# Mutating a nanobody against a Thermoprotei protein

The target is a glycosyltransferase 2-like domain-containing protein from Thermoprotei.

Target sequence: MRKICVYGTVYNNVPTVEESIKSVWKPEYEIVIVDNYSTDGTWEKLLGLRKEYNLRAYRYRCSRGLGRNIALHMCPENSITAYFDLDTRYNYAYHKIIEASQAYGSMSAPGLVVVEKEFALRRGE

Starting nanobody, numbered sequentially along the chain: QVQLVESGGGLVQAGGSLRLSCAASGFTDDIKQMAWYRQAPGKEREWVAAIMTGSGYKKYADSVKGRFTISRDNAKNTVYLQMNSLKPEDTAVYYCYVNSRRHYWGQGTQVTVSA

Predicted complex (target, then binder):
């Protein structure tokens, strides 16, 4: 079985970052996050979450697209990679798509999984 | 050479208890995380409990919270799973998992819970 790497980029999402990480976390996943120099406590939250989750966090001043690409490149070679948004809570379908991708041997495929786009119940009131 | 040796599985009646052990040896890199997975017949392997080796932080699947406890003996690189109030749906092969420089899986130990 190939390593699984879930990756994303973040800017100023301290209210949602932990729940997003929790929703995609599995003990066997590598988690890679690029923080675009958040100013709302997101970075500090990420550093604290490293105690709880096996995750790597980096800071770069960059566009969202470049940050996403940087995070992807930091995933282990020959891993199955899956993007996630740090403002979204994912359900079991996210993990099922990753498991199916193991059979196909995909090395990187941004947008492999499309699940709930946002915490709409919390924000789109 | 890296080895993971599970023990402690067996047959137990519902409501009973078992304690699984996994001895990890031969690691030259730091162990980041240890965990227990299980796989019932016809189902996919699922994680059950995990422990971060540095912080000691523990996580459990919802189906086992309050019944199972993961623990670790740092000196021996051994992880335990105390399973209490066992149910027939806990019947599965239980696998030890170690996250180090690579991901390592044990051979598994059978747990069977009879009604």
């Amino acid at each position: 079985m190939r390593k699984i790497c879930v990756y994303g980029t973040v800017y100023n999402n301290v209210p949602t970052v932990e729940e997003s990480i929790k929703s995609v976390w599995k003990p066997e996943y590598e988690i890679v996050i690029v923080d675009n120099y958040s100013t709302d406590g997101t970075w500090e939250k990420l550093l604290g979450l490293r105690k709880e989750y096996n995750l790597r966090a980096y800071r770069y001043r960059c566009s969202r697209g470049l940050g996403r690409n940087i995070a992807l490149h930091m995933c282990p070679e020959n891993s199955i990679t899956a993007y996630f948004d740090l403002d979204t809570r994912y359900n079991y379908a996210y993990h099922k798509i990753i498991e199916a991708s193991q059979a196909y041997g995909s090395m990187s495929a941004p947008g492999l999984v499309v699940v709930e786009k946002e915490f709409a119940l919390r924000r789109g009131e | 050479q890296v080895q993971l040796v599970e023990s402690g599985g067996g047959l137990v009646q519902a409501g009973g208890s078992l304690r699984l052990s996994c001895a990890a040896s031969g690691f030259t890199d730091d162990i980041k995380q240890m965990a227990w997975y299980r796989q019932a017949p016809g189902k996919e392997r699922e994680w059950v409990a995990a422990i971060m080796t540095g912080s000691g932080y523990k996580k459990y699947a919802d189906s086992v919270k309050g019944r199972f406890t993961i623990s670790r003996d740092n000196a021996k690189n051994t992880v335990y799973l105390q399973m209490n109030s066992l149910k027939p749906e806990d019947t599965a092969v239980y696998y030890c998992y170690v996250n180090s420089r690579r991901h390592y899986w044990g051979q598994g130990t059978q747990v069977t819970v009879s009604a």

Every structure and effect described here comes from computed predictions rather than measurements.

## Round 1

Does Met52Tyr, in the binder's CDR2, enhance binding?

No, it sharply reduces predicted binding. Met52 rests against target Glu52, Tyr53 and Asn54, whereas the mutant cannot be placed reliably. A bulky, rigid ring may not fit where flexible methionine does.

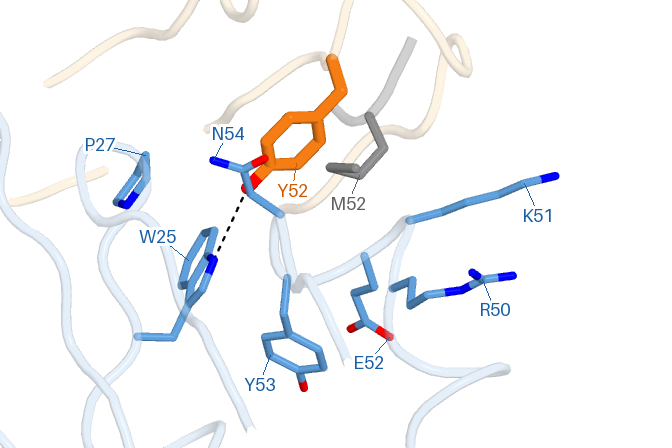
Met52Tyr near target Glu52, Tyr53 and Asn54, with the old side chain gray, the new one orange and target residues blue. Each close-up shows one of several predicted models, with close polar atoms joined by dashes; the text follows the consensus of the predictions, so the two can differ.

## Round 2

Is Lys32Tyr with Tyr57Phe better than, worse than or tied with the incumbent, still the starting design?

Far worse, by prediction. In CDR1, Lys32 only grazes target Asn54, while Tyr57 in CDR2 lies against target Glu52 and hydrogen-bonds to it. Phenylalanine cannot make that bond, but with two mutations and no dependable pose, the cause stays open.

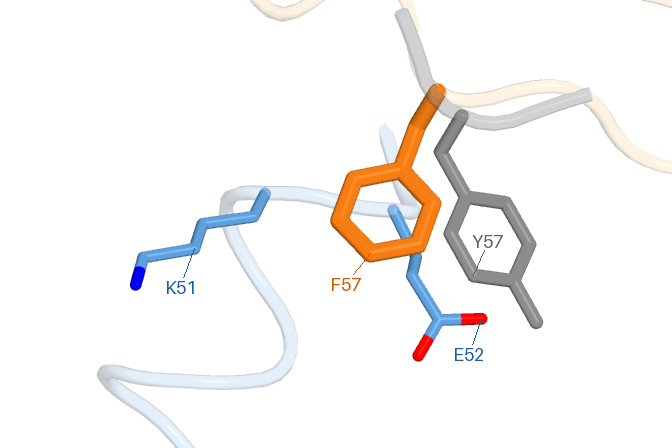
Tyr57Phe beside target Lys51 and Glu52.

## Round 3

How does Tyr97Ile, in CDR3, rate as a modification?

Beneficial, the prediction says, and it enters the incumbent. Tyr97 sits against target Pro27 and Glu28, while the smaller isoleucine makes no consistent contact at this stage. Other contacts vanish too, including binder Lys59's salt bridge to target Glu52, so the contacts do not explain the gain.

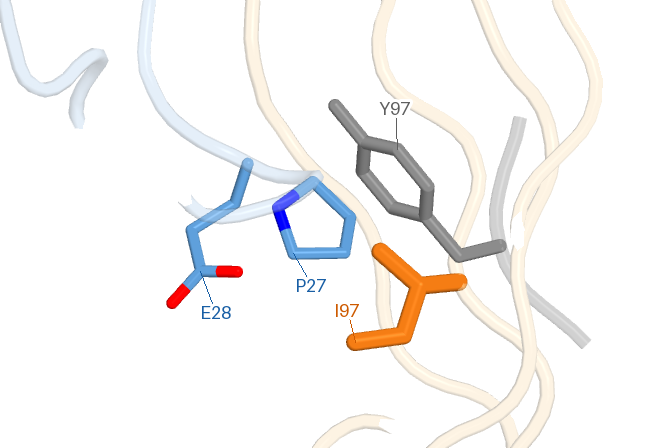
Tyr97Ile beside target Pro27 and Glu28.

## Round 4

Should Gln33Val with Tyr57Phe bind worse than the incumbent?

Yes, it is expected to bind much worse. Gln33, in CDR1, touches target Pro27, and binder Tyr57 hydrogen-bonds to target Glu52. Both mutations remove polar groups, but no trustworthy pose emerges to show whether that matters.

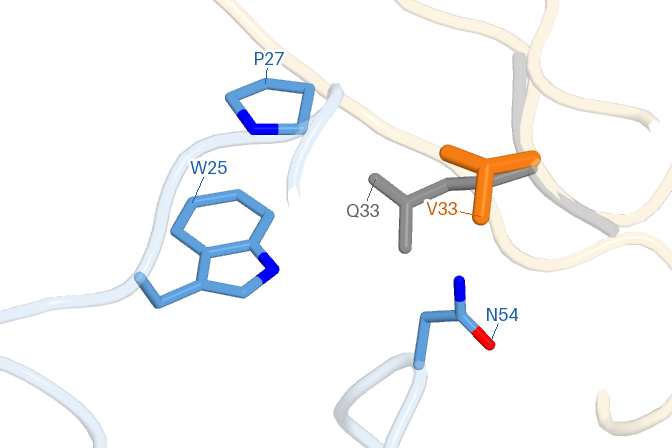
Gln33Val laid onto the incumbent's pose, near target Trp25, Pro27 and Asn54.

## Round 5

Does the nanobody bind better with Tyr57Leu and Asn99Asp?

No, modelled binding is far worse, and the placement is uncertain. Leucine lacks the ring and hydroxyl that Tyr57 offers target Glu52. Asn99, in CDR3, hydrogen-bonds to the backbone of target Pro27, and aspartate's side chain cannot donate that bond. Either loss could matter.

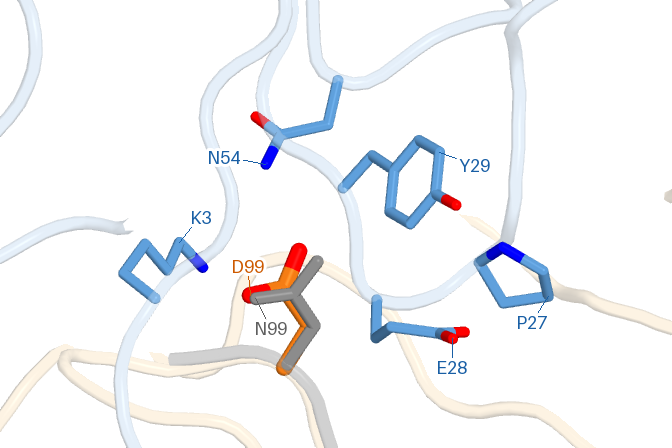
Asn99Asp laid onto the incumbent's pose, near target Lys3, Pro27 and Glu28.

## Round 6

Should Ala35Tyr with Asn99Asp be a priority to make?

No, predicted binding falls steeply. Binder Ala35 and Asn99 both meet target Pro27, and the mutant finds no convincing pose. Tyrosine may crowd the proline, or aspartate may be repelled by target Glu28; neither mutation is tested alone.

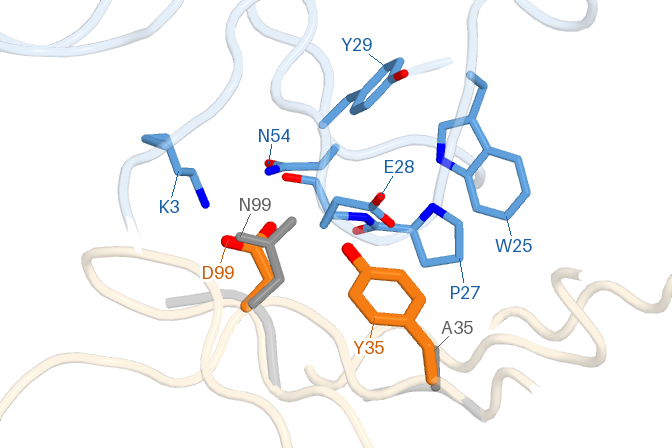
Ala35Tyr and Asn99Asp laid onto the incumbent's pose, near target Trp25, Pro27 and Glu28.

## Round 7

Does Gln33Ala with His103Gly enhance binding?

No, computed binding drops greatly. Binder Gln33 contacts target Pro27, and His103 in CDR3 leans on target Glu28. Trimming both plausibly removes useful packing, and glycine may loosen the loop, though the mutant's pose is too uncertain to tell.

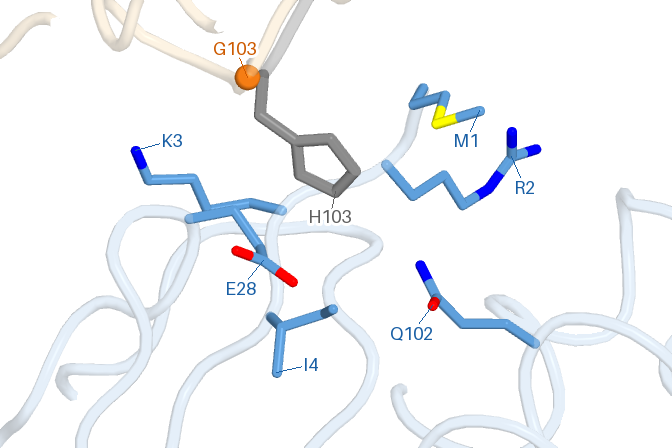
His103Gly laid onto the incumbent's pose, near target Met1, Lys3 and Glu28.

## Round 8

Is Lys59Ile with Asn99Ile better, worse or a tie?

Much worse, as modelled, with no reliable placement. Lys59, in CDR2, lies along target Trp25 and Tyr53 and hydrogen-bonds to the backbone of target Glu52. Isoleucine can replace neither that bond nor binder Asn99's bond to target Pro27, which may explain the loss.

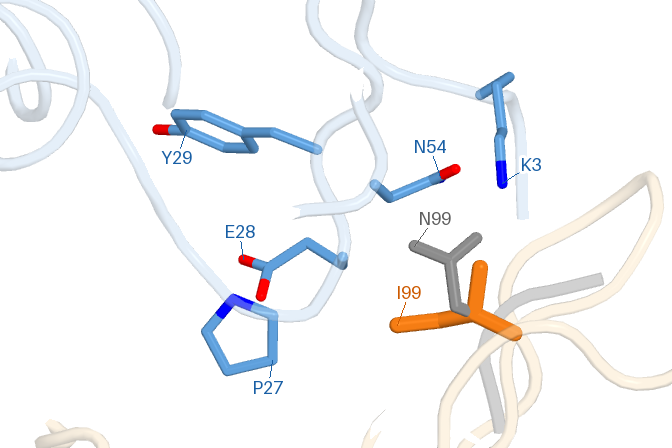
Asn99Ile laid onto the incumbent's pose, near target Lys3, Pro27 and Glu28.

## Round 9

How does Gln33Val with Lys59Arg rate?

Beneficial for predicted binding, and both join the incumbent. Val33 keeps the contact with target Pro27 and adds target Asn54. Arg59 still lies along target Trp25 and Tyr53, but hydrogen-bonds to Tyr53 instead of the Glu52 backbone, despite approaching the positive target Lys22.

Elsewhere, binder Lys32 gains a salt bridge to target Glu30 while nearing target Lys3, and binder Met52 trades target Glu52 for Trp25. A better overall fit is plausible, but neither mutation can take sole credit.

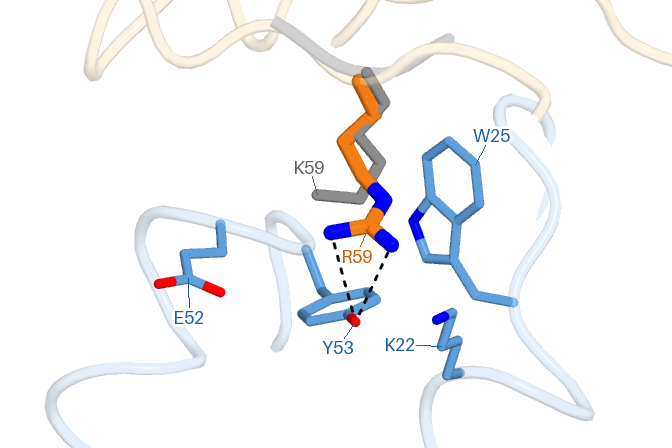
Lys59Arg among target Lys22, Trp25, Glu52 and Tyr53.

## Round 10

Should Tyr57Phe with His103Leu bind worse than the incumbent?

No, it is predicted to bind better, and both mutations are kept. In the preceding design, Tyr57 touches target Lys51 and Glu52 without a hydrogen bond; Phe57 retains the Glu52 contact. His103 meets target Met1, Ile4 and Glu28 and bonds to the backbone of target Arg2, whereas Leu103 keeps only Glu28. Binder Ile97 now reaches that glutamate too, so snugger packing there may outweigh the lost contacts.

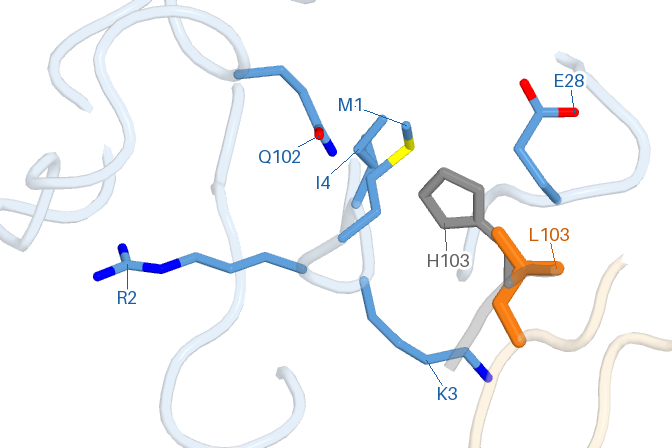
His103Leu near target Met1, Arg2, Ile4 and Glu28.

## Round 11

Does the nanobody bind better with Phe57Met?

No, predicted binding is worse. Both side chains touch target Glu52, and binder Trp47 even gains contact with target Lys26. A flat ring may cover the glutamate's carbon chain better than flexible methionine does.

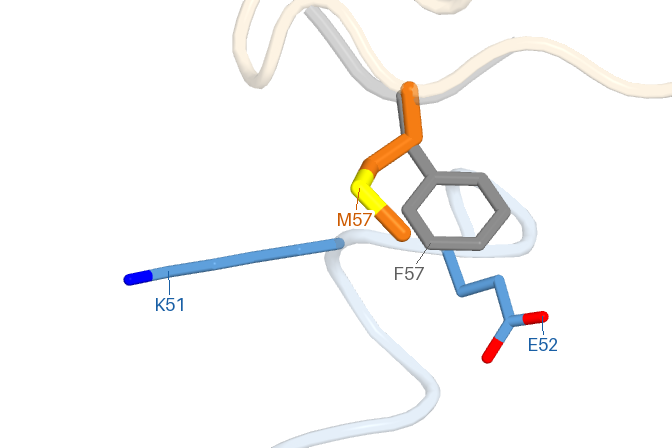
Phe57Met beside target Lys51 and Glu52.

## Round 12

Does Ile97Met with Leu103Met deserve priority?

No, expected binding falls sharply. Met97 keeps the contacts with target Pro27 and Glu28, while Met103 keeps target Glu28 and adds target Met1. The contacts do not account for the drop; perhaps branched side chains hold this patch more firmly.

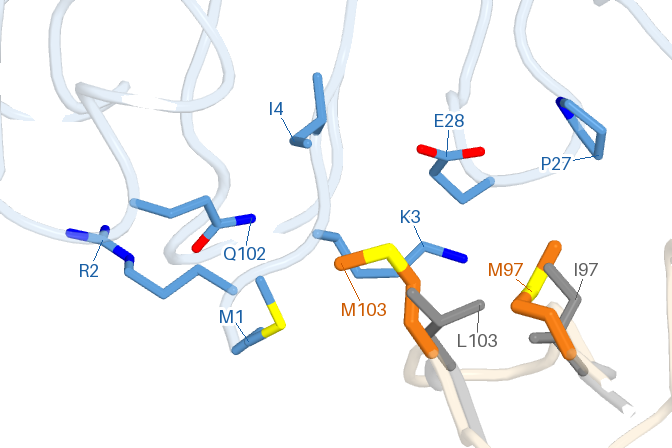
Ile97Met and Leu103Met near target Met1, Pro27 and Glu28.

## Round 13

Does the reversal Phe57Tyr enhance binding?

No, modelled binding is about the same, and Phe57 stays. Either ring rests on target Glu52, so the hydroxyl seems dispensable here. This points to His103Leu as the source of the gain in round 10.

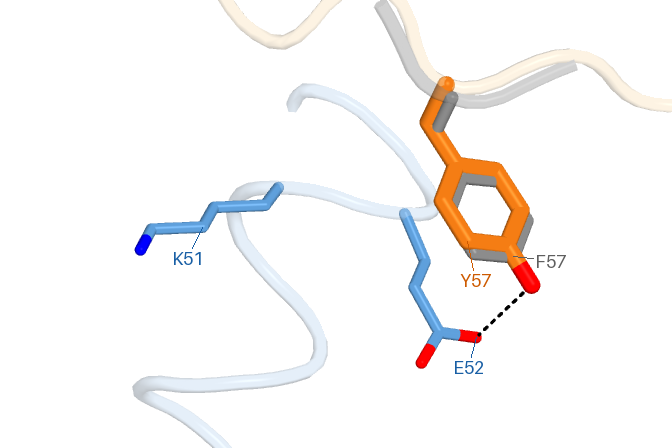
Phe57Tyr beside target Lys51 and Glu52.

## Round 14

Is Arg59Lys with Ile97Tyr better, worse or a tie?

Far worse, by prediction. Lys59 keeps the packing against target Trp25 and Tyr53, but exchanges arginine's hydrogen bond for a salt bridge to target Glu52. Tyr97, like isoleucine, touches target Pro27 and Glu28, yet binder Met52 loses target Asn54 and binder Asn99 loses target Glu28. The result agrees with round 3, although lysine's share is unknown.

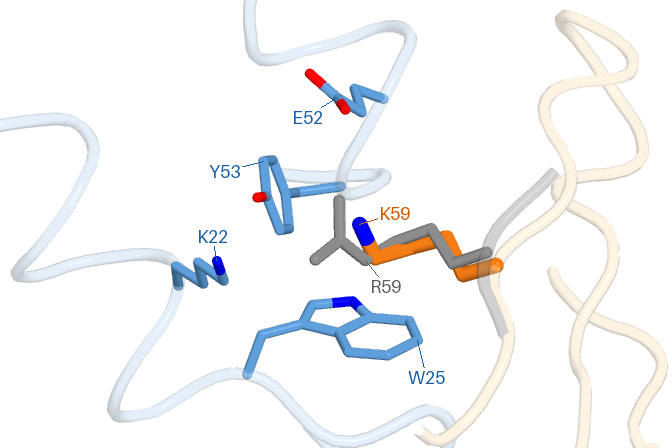
Arg59Lys among target Lys22, Trp25, Glu52 and Tyr53.

## Round 15

How does Phe57Asp with Ile97Val rate?

Very harmful to predicted binding, leaving no credible pose. Aspartate replaces the ring on target Glu52 with a like charge, and valine shortens the side chain that meets target Pro27 and Glu28. Repulsion, lost packing or both could be responsible.

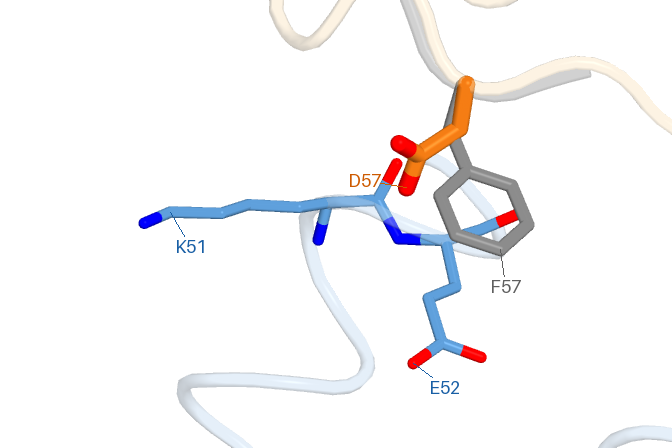
Phe57Asp laid onto the incumbent's pose, beside target Lys51 and Glu52.

## Round 16

Should Phe57Ile with Arg102Leu bind worse than the incumbent?

Yes, it is computed to bind worse. Ile57 touches target Lys51 as well as Glu52, while CDR3 position 102 only brushes target Lys3 with either side chain. Losing the ring would fit round 11, but Arg102Leu may contribute.

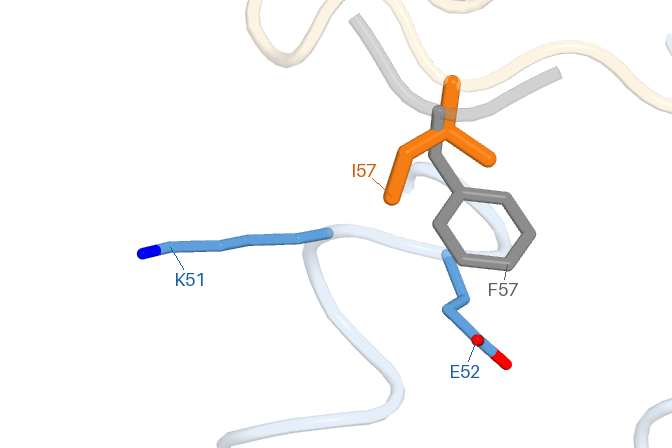
Phe57Ile beside target Lys51 and Glu52.

## Round 17

Should Ala50Gly, in CDR2, be prioritized?

No, predicted binding falls a long way. Alanine's methyl group sits against target Trp25, and glycine makes no lasting contact. Binder Met52 also loses that tryptophan. Binder Arg59 gains a salt bridge and a hydrogen bond with target Glu52, but these apparently cannot replace the nonpolar packing.

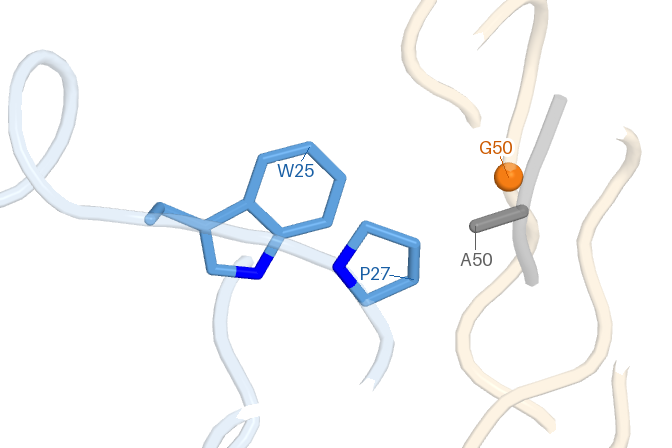
Ala50Gly beside target Trp25 and Pro27.

## What this target wants

The best design is the incumbent from round 10, carrying Gln33Val, Tyr57Phe, Lys59Arg, Tyr97Ile and His103Leu. It is predicted to bind far better than the start, with moderate confidence in its interface.

Final sequence: QVQLVESGGGLVQAGGSLRLSCAASGFTDDIKVMAWYRQAPGKEREWVAAIMTGSGFKRYADSVKGRFTISRDNAKNTVYLQMNSLKPEDTAVYYCIVNSRRLYWGQGTQVTVSA

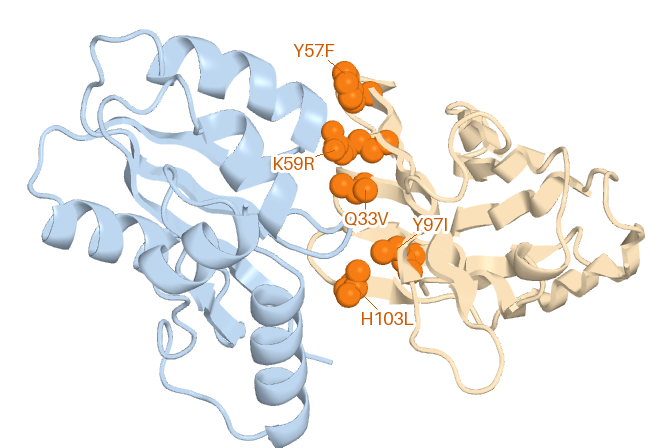
The final complex, with the target pale blue, the binder pale orange and side chains that differ from the start as orange spheres.

The predictions favor close, largely nonpolar packing around target Trp25, Pro27 and Glu28. The binder supplies it through small Val33, Ala35 and Ala50, flexible Met52, and branched Ile97 and Leu103, alongside the untested framework residues Tyr37 and Trp47. Over target Glu52, they prefer an aromatic ring at binder position 57, either phenylalanine or tyrosine.

The favored design also keeps hydrogen-bond donors: Arg59 for target Tyr53, and Asn99 for the backbone of target Pro27, though neither position is varied alone. Binder Lys32 and Glu44 add salt bridges to target Glu30 and Lys96.

The predictions disfavor tyrosine at binder positions 52 and 97, glycine at 50 and nonaromatic replacements at 57. Paired mutations also warn against methionines at 97 and 103, or replacing Asn99. An extra contact or salt bridge is not enough to make a design better.